The target is the transcriptional regulatory protein AfsQ1 from Pseudobythopirellula maris.

Target sequence: MTTKLASSNELVFVDDDEMEVMLIRQYLERSQIENKLLAFGSGEELLEHLSAITDAADGHPSLLLIDVRMPSMDGFEVTEAVRRLPNYDELPPIIMFSNSDNPADIARSKEVGADEYVIKPTDGPAYIEFLNSLVPEG

Starting binder sequence: SPEPEREARLAIAILREMKEGFKKNPKMKKALEVAYLLLEDYEEALAKGEKVSEDTFEVAMALYRHYQRQRAREAGR

All structures and binding outcomes here are computed predictions, not measurements.

## Variant 1: D41S

Q: Would you expect the binder swap D41S to help it engage the target?

A: No, it is predicted to hinder engagement greatly. D41, in the binder's second helix, forms a salt bridge with target R30, despite lying near the like-charged target E29. Serine is short and neutral, and the variant finds no reliable placement on the target. The bridge probably outweighs the repulsion.

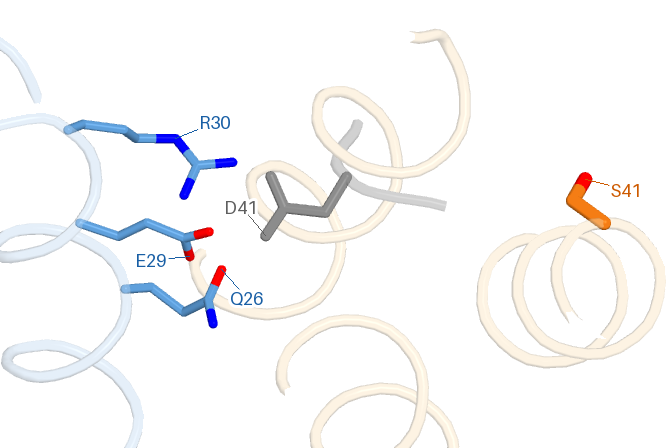
D41S laid onto the earlier pose, with the old side chain gray, the new one orange and target Q26, E29 and R30 blue. In every panel, a dashed line is a polar contact in that particular model; the discussion ignores those that don't recur across predictions.

## Variant 2: D41Q

Q: Does D41Q leave predicted binding better or worse than in the best design so far?

A: Far worse. Glutamine offers reach and hydrogen bonding but no charge to pair with target R30. It holds no lasting target contact, and the binder docks differently. The starting design stays.

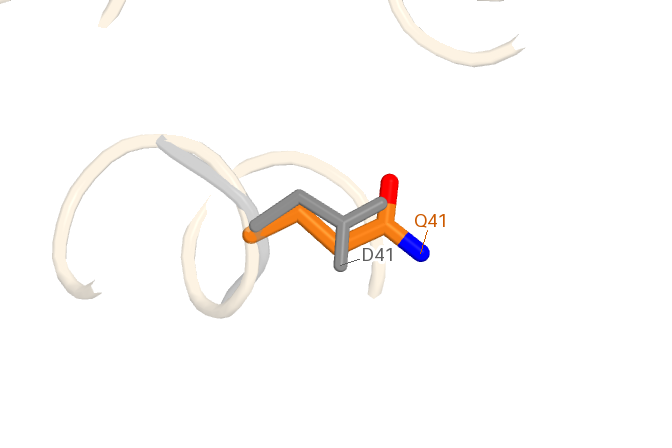
D41Q with the old binder laid onto the new pose, where no target residue is near enough to draw.

## Variant 3: L37F

Q: Judge the L37F variant: does predicted binding drop?

A: Yes, sharply. Binder L37, in the second helix, nestles against target Q26, Y27 and R30, and makes a backbone hydrogen bond with R30. With phenylalanine, the docking becomes uncertain. Its rigid ring is hydrophobic too, but may not fit the space leucine fills.

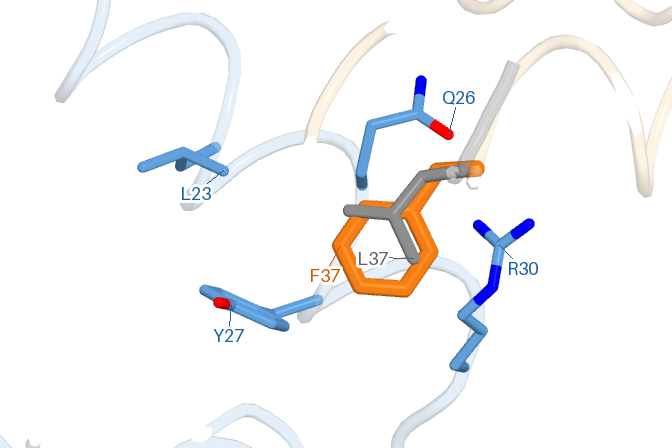
L37F beside target L23, Q26, Y27 and R30.

## Variant 4: H66F

Q: What does H66F do to predicted binding?

A: It strengthens it. In the binder's third helix, H66 hydrogen-bonds to target E18 and rests against target M19. Phenylalanine gives up the hydrogen bond and keeps the M19 contact. A less polar ring plausibly suits methionine's greasy side chain well enough to repay that loss. H66F is carried forward.

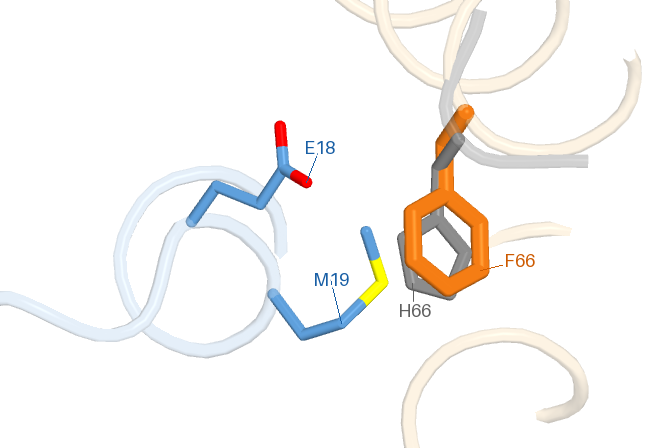
H66F with target E18 and M19.

## Variant 5: L37Y

Q: Is predicted binding lower or higher after L37Y?

A: Much lower. Tyrosine keeps leucine's contacts with target Q26, Y27 and R30, including the backbone hydrogen bond, but the binder shifts position. The larger ring may be accommodated only at the expense of the surrounding fit.

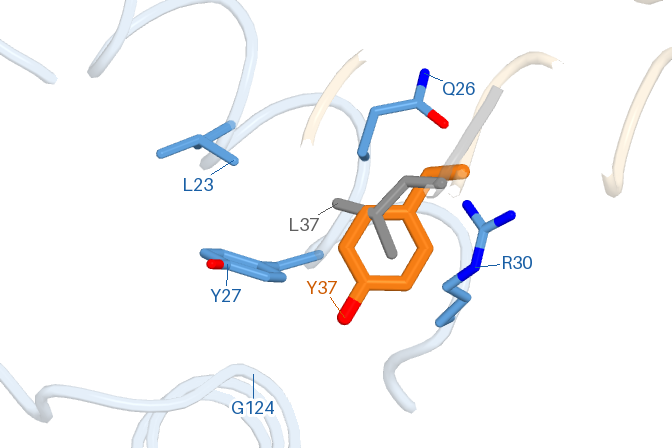
L37Y among target L23, Q26, Y27, R30 and G124.

## Variant 6: E40T

Q: Does the E40T variant retain, exceed or fall short of the predicted binding of the best design so far?

A: It falls far short. Binder E40, in the second helix, joins D41 in forming salt bridges with target R30. Threonine, shorter and uncharged, loses regular contact with the target, and the binder moves. R30 appears to need both acidic partners.

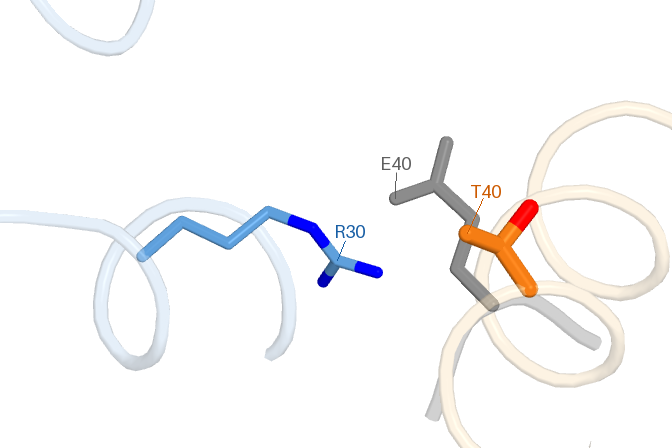
E40T near target R30.

## Variant 7: F66Y

Q: Would you expect F66Y to help the binder engage the target?

A: No, predicted engagement seems unaffected. Tyrosine lies against target M19 as phenylalanine does, and its hydroxyl does not restore a hydrogen bond to target E18. The ring they share is probably what counts. F66 stays.

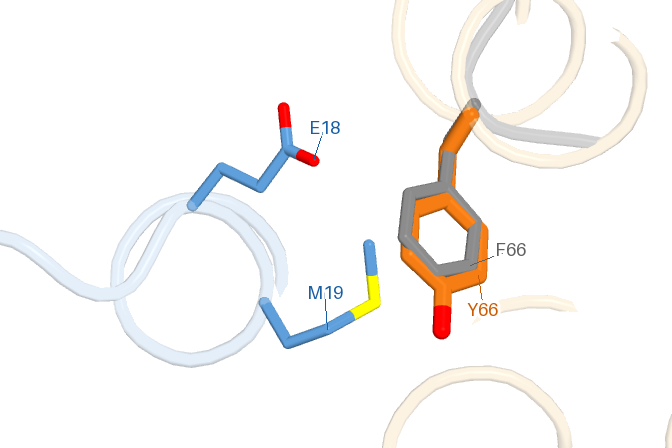
F66Y next to target E18 and M19.

## Variant 8: A62L

Q: Does A62L leave predicted binding better or worse than in the best design so far?

A: Neither; it looks about equal. Alanine and leucine both touch target M22 from the third helix, so this spot seems to tolerate extra bulk without rewarding it. Elsewhere, binder S53 gains a hydrogen bond to target E29, and binder D55 and E58 gain salt bridges to target R25, with no net benefit. A62 stays.

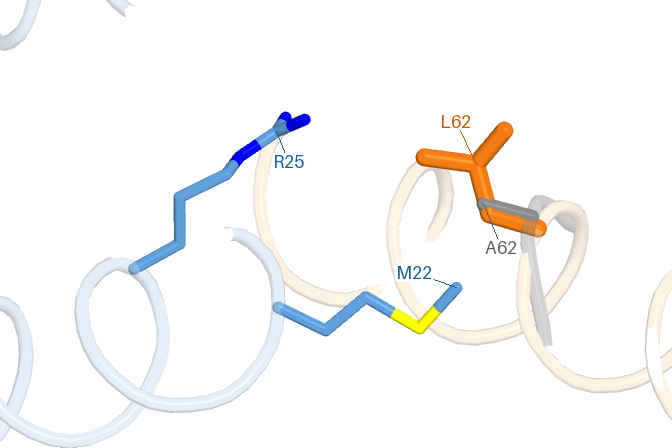
A62L alongside target M22 and R25.

## Variant 9: L63K

Q: Judge the L63K variant: does predicted binding drop?

A: Yes, steeply. Binder L63, in the third helix, sits against target M19 and M22. With lysine, no dependable docking emerges. Burying a charge against two methionines is likely too costly, since they cannot replace the water it sheds.

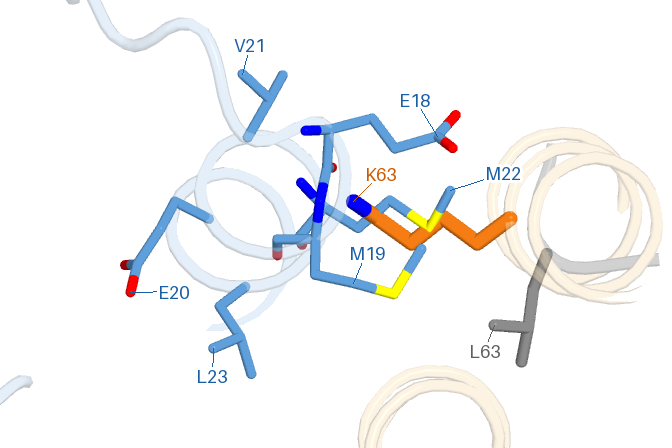
L63K laid onto the earlier pose, with the target stretch from E18 to L23.

## Variant 10: D41N

Q: What does D41N do to predicted binding?

A: It weakens it greatly, leaving the binder's placement uncertain. Asparagine nearly matches aspartate in shape but cannot form the salt bridge with target R30. Together with serine and glutamine, it points to negative charge as the essential feature here.

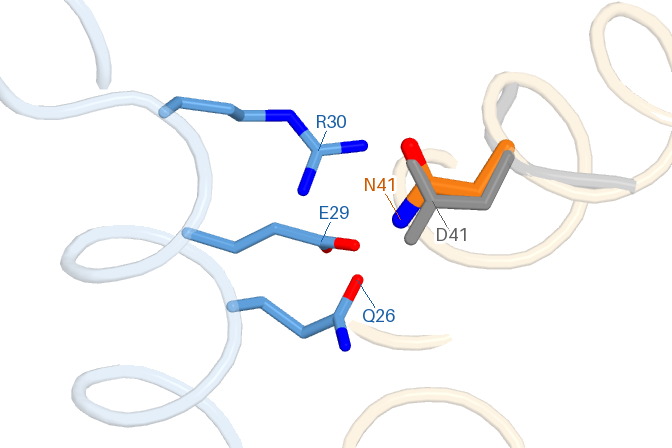
D41N laid onto the earlier pose, near target Q26, E29 and R30.

## Variant 11: M28N

Q: Is predicted binding lower or higher after M28N?

A: Higher. Position 28 lies in a binder loop, and neither residue has a consistent target contact. Binder D55 and E58 gain salt bridges to target R25, but these also appeared with A62L without a benefit, so contacts alone do not explain the gain. Asparagine may favor a helpful loop shape. M28N joins H66F in the best design so far.

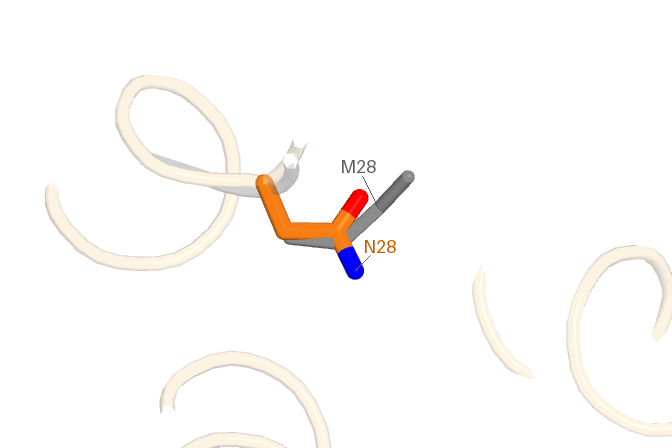
M28N, with no target residue close enough to draw.

## Variant 12: L37H

Q: Does the L37H variant retain, exceed or fall short of the predicted binding of the best design so far?

A: It falls far short. Histidine keeps leucine's contacts and adds a hydrogen bond to target Y27, while binder V34 gains a backbone hydrogen bond with target Q26. However, binder L38 loses touch with Q26. Binder D55 loses its bridge to target R25 and replaces D41 as the acid near target E29. The polar ring seems to unsettle the fit more than new bonds can offset.

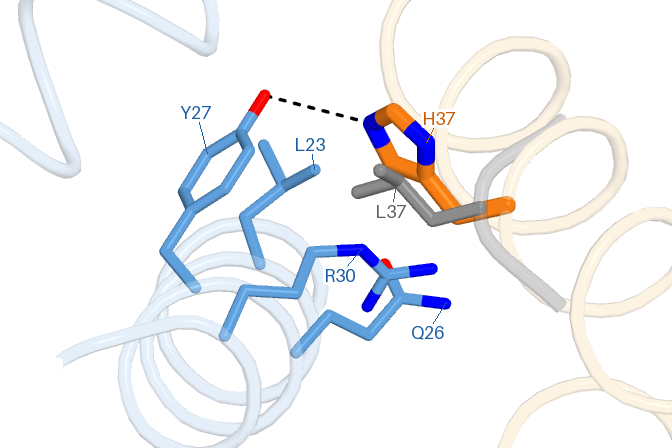
L37H with target L23, Q26, Y27 and R30.

## Variant 13: L37I

Q: Would you expect L37I to help the binder engage the target?

A: No, it should hinder engagement severely. Isoleucine still meets target Q26 and Y27 but loses both the packing and the backbone hydrogen bond with target R30. Binder D55 also comes near the like-charged target E29. Isoleucine has leucine's size but branches closer to the backbone, which suggests, along with the three ring swaps, that leucine's exact shape matters.

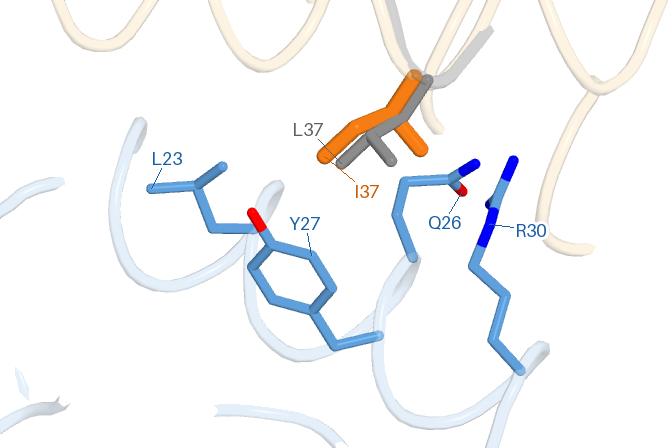
L37I against target L23, Q26, Y27 and R30.

## Variant 14: A31M

Q: Does A31M leave predicted binding better or worse than in the best design so far?

A: Far worse. Binder A31, in the second helix, only grazes target M19, whereas methionine makes fuller contact. That added contact does not explain the loss, though the longer side chain may crowd its neighbors.

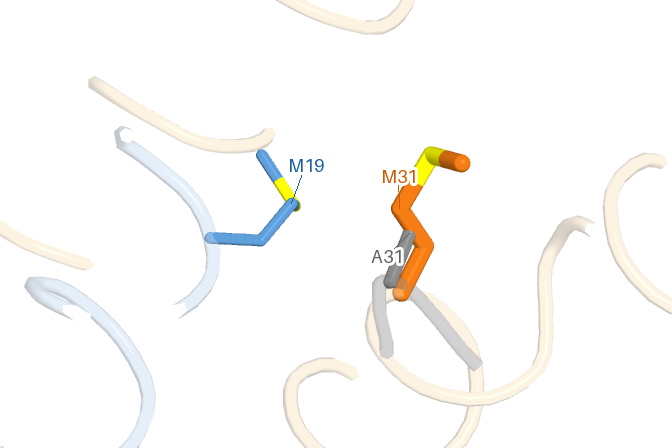
A31M beside target M19.

## Variant 15: E33R

Q: Judge the E33R variant: does predicted binding drop?

A: Yes, heavily. From the second helix, binder E33 leans on target L23 and hydrogen-bonds to target Y27. Arginine keeps the L23 contact but loses the bond. Glutamate's carboxylate can accept a hydrogen bond from a tyrosine hydroxyl, a role arginine's positive tip cannot fill, which may account for the drop.

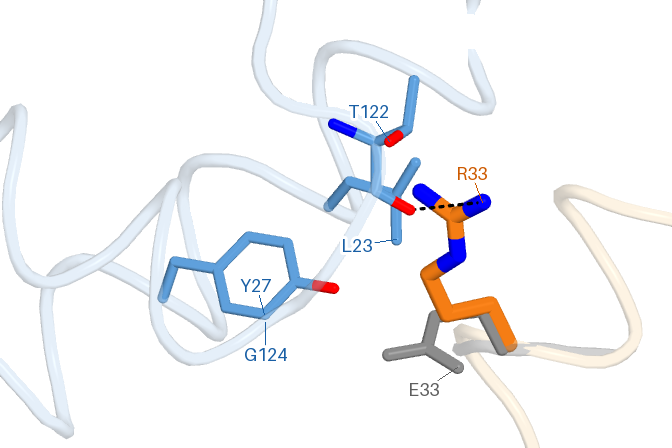
E33R with target L23, Y27, T122 and G124.

## Variant 16: V59Y

Q: What does V59Y do to predicted binding?

A: It weakens it. Binder V59, in the third helix, fits against target M22, R25 and Q26, while tyrosine touches only R25. Binder A31 gains contact with target M19, but binder D55 and E58 lose their bridges to R25, and binder T56 loses its hydrogen bond to target E29. The bulky ring probably pushes this part of the helix away.

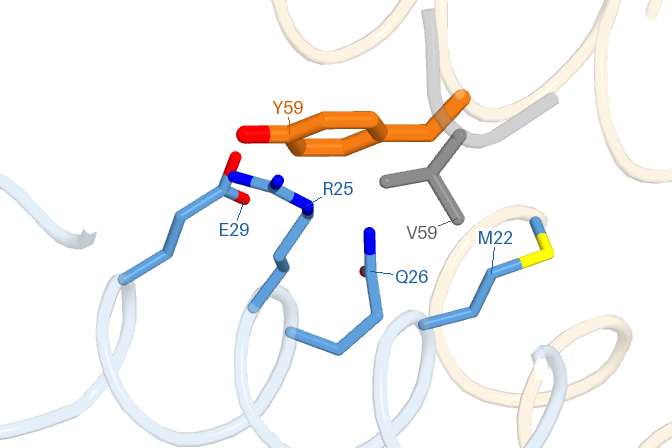
V59Y among target M22, R25, Q26 and E29.

## Variant 17: E40L

Q: Is predicted binding lower or higher after E40L?

A: Lower, though the loss is smaller than with threonine. Leucine merely brushes target R30, where glutamate forms a salt bridge. Both swaps remove the charge, the likely cause of both losses. E40 stays.

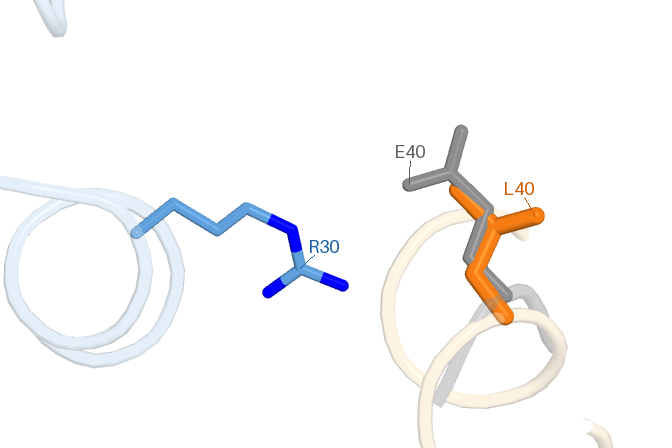
E40L next to target R30.

## The resulting design

The best design overall carries M28N+H66F. It has a confidently modelled interface and is predicted to bind far better than the starting binder.

Final binder sequence: SPEPEREARLAIAILREMKEGFKKNPKNKKALEVAYLLLEDYEEALAKGEKVSEDTFEVAMALYRFYQRQRAREAGR

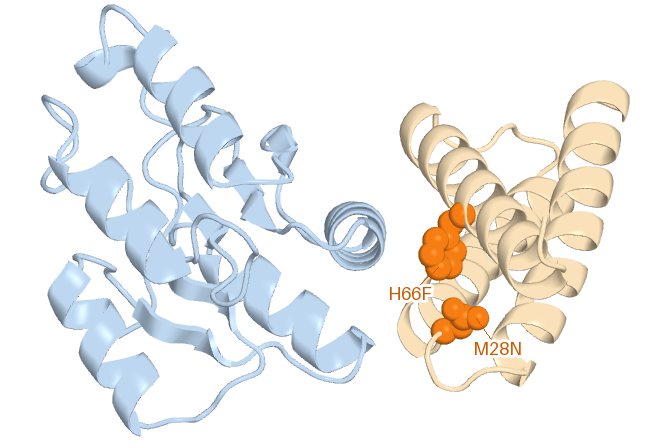
The whole final complex, with the target pale blue, the binder pale orange and the M28N and H66F side chains as orange spheres.

## What this target wants

The predictions favor a close-fitting hydrophobic center over target M19, M22 and L23, supplied by binder V34, V59, A62, L63 and F66. Position 66 does better with phenylalanine or tyrosine than with histidine, and position 62 accepts alanine or leucine. Against target Q26, Y27 and R30, binder position 37 favors leucine over every alternative tried.

Around that center, the models favor acids at binder positions 40 and 41 for target R30, and glutamate at 33 for target Y27. Away from the contact surface, they prefer asparagine to methionine at binder position 28. Other modelled links are untested by direct swaps: binder K30 with target D17 and E20, binder D55 and E58 with target R25, binder T56 with target E29, and binder R69 with target E18.

The predictions argue against neutralizing binder 40 or 41, placing a positive charge at 33 or 63, reshaping 37, or adding bulk at 31 or 59. An extra contact is no guarantee of better predicted binding.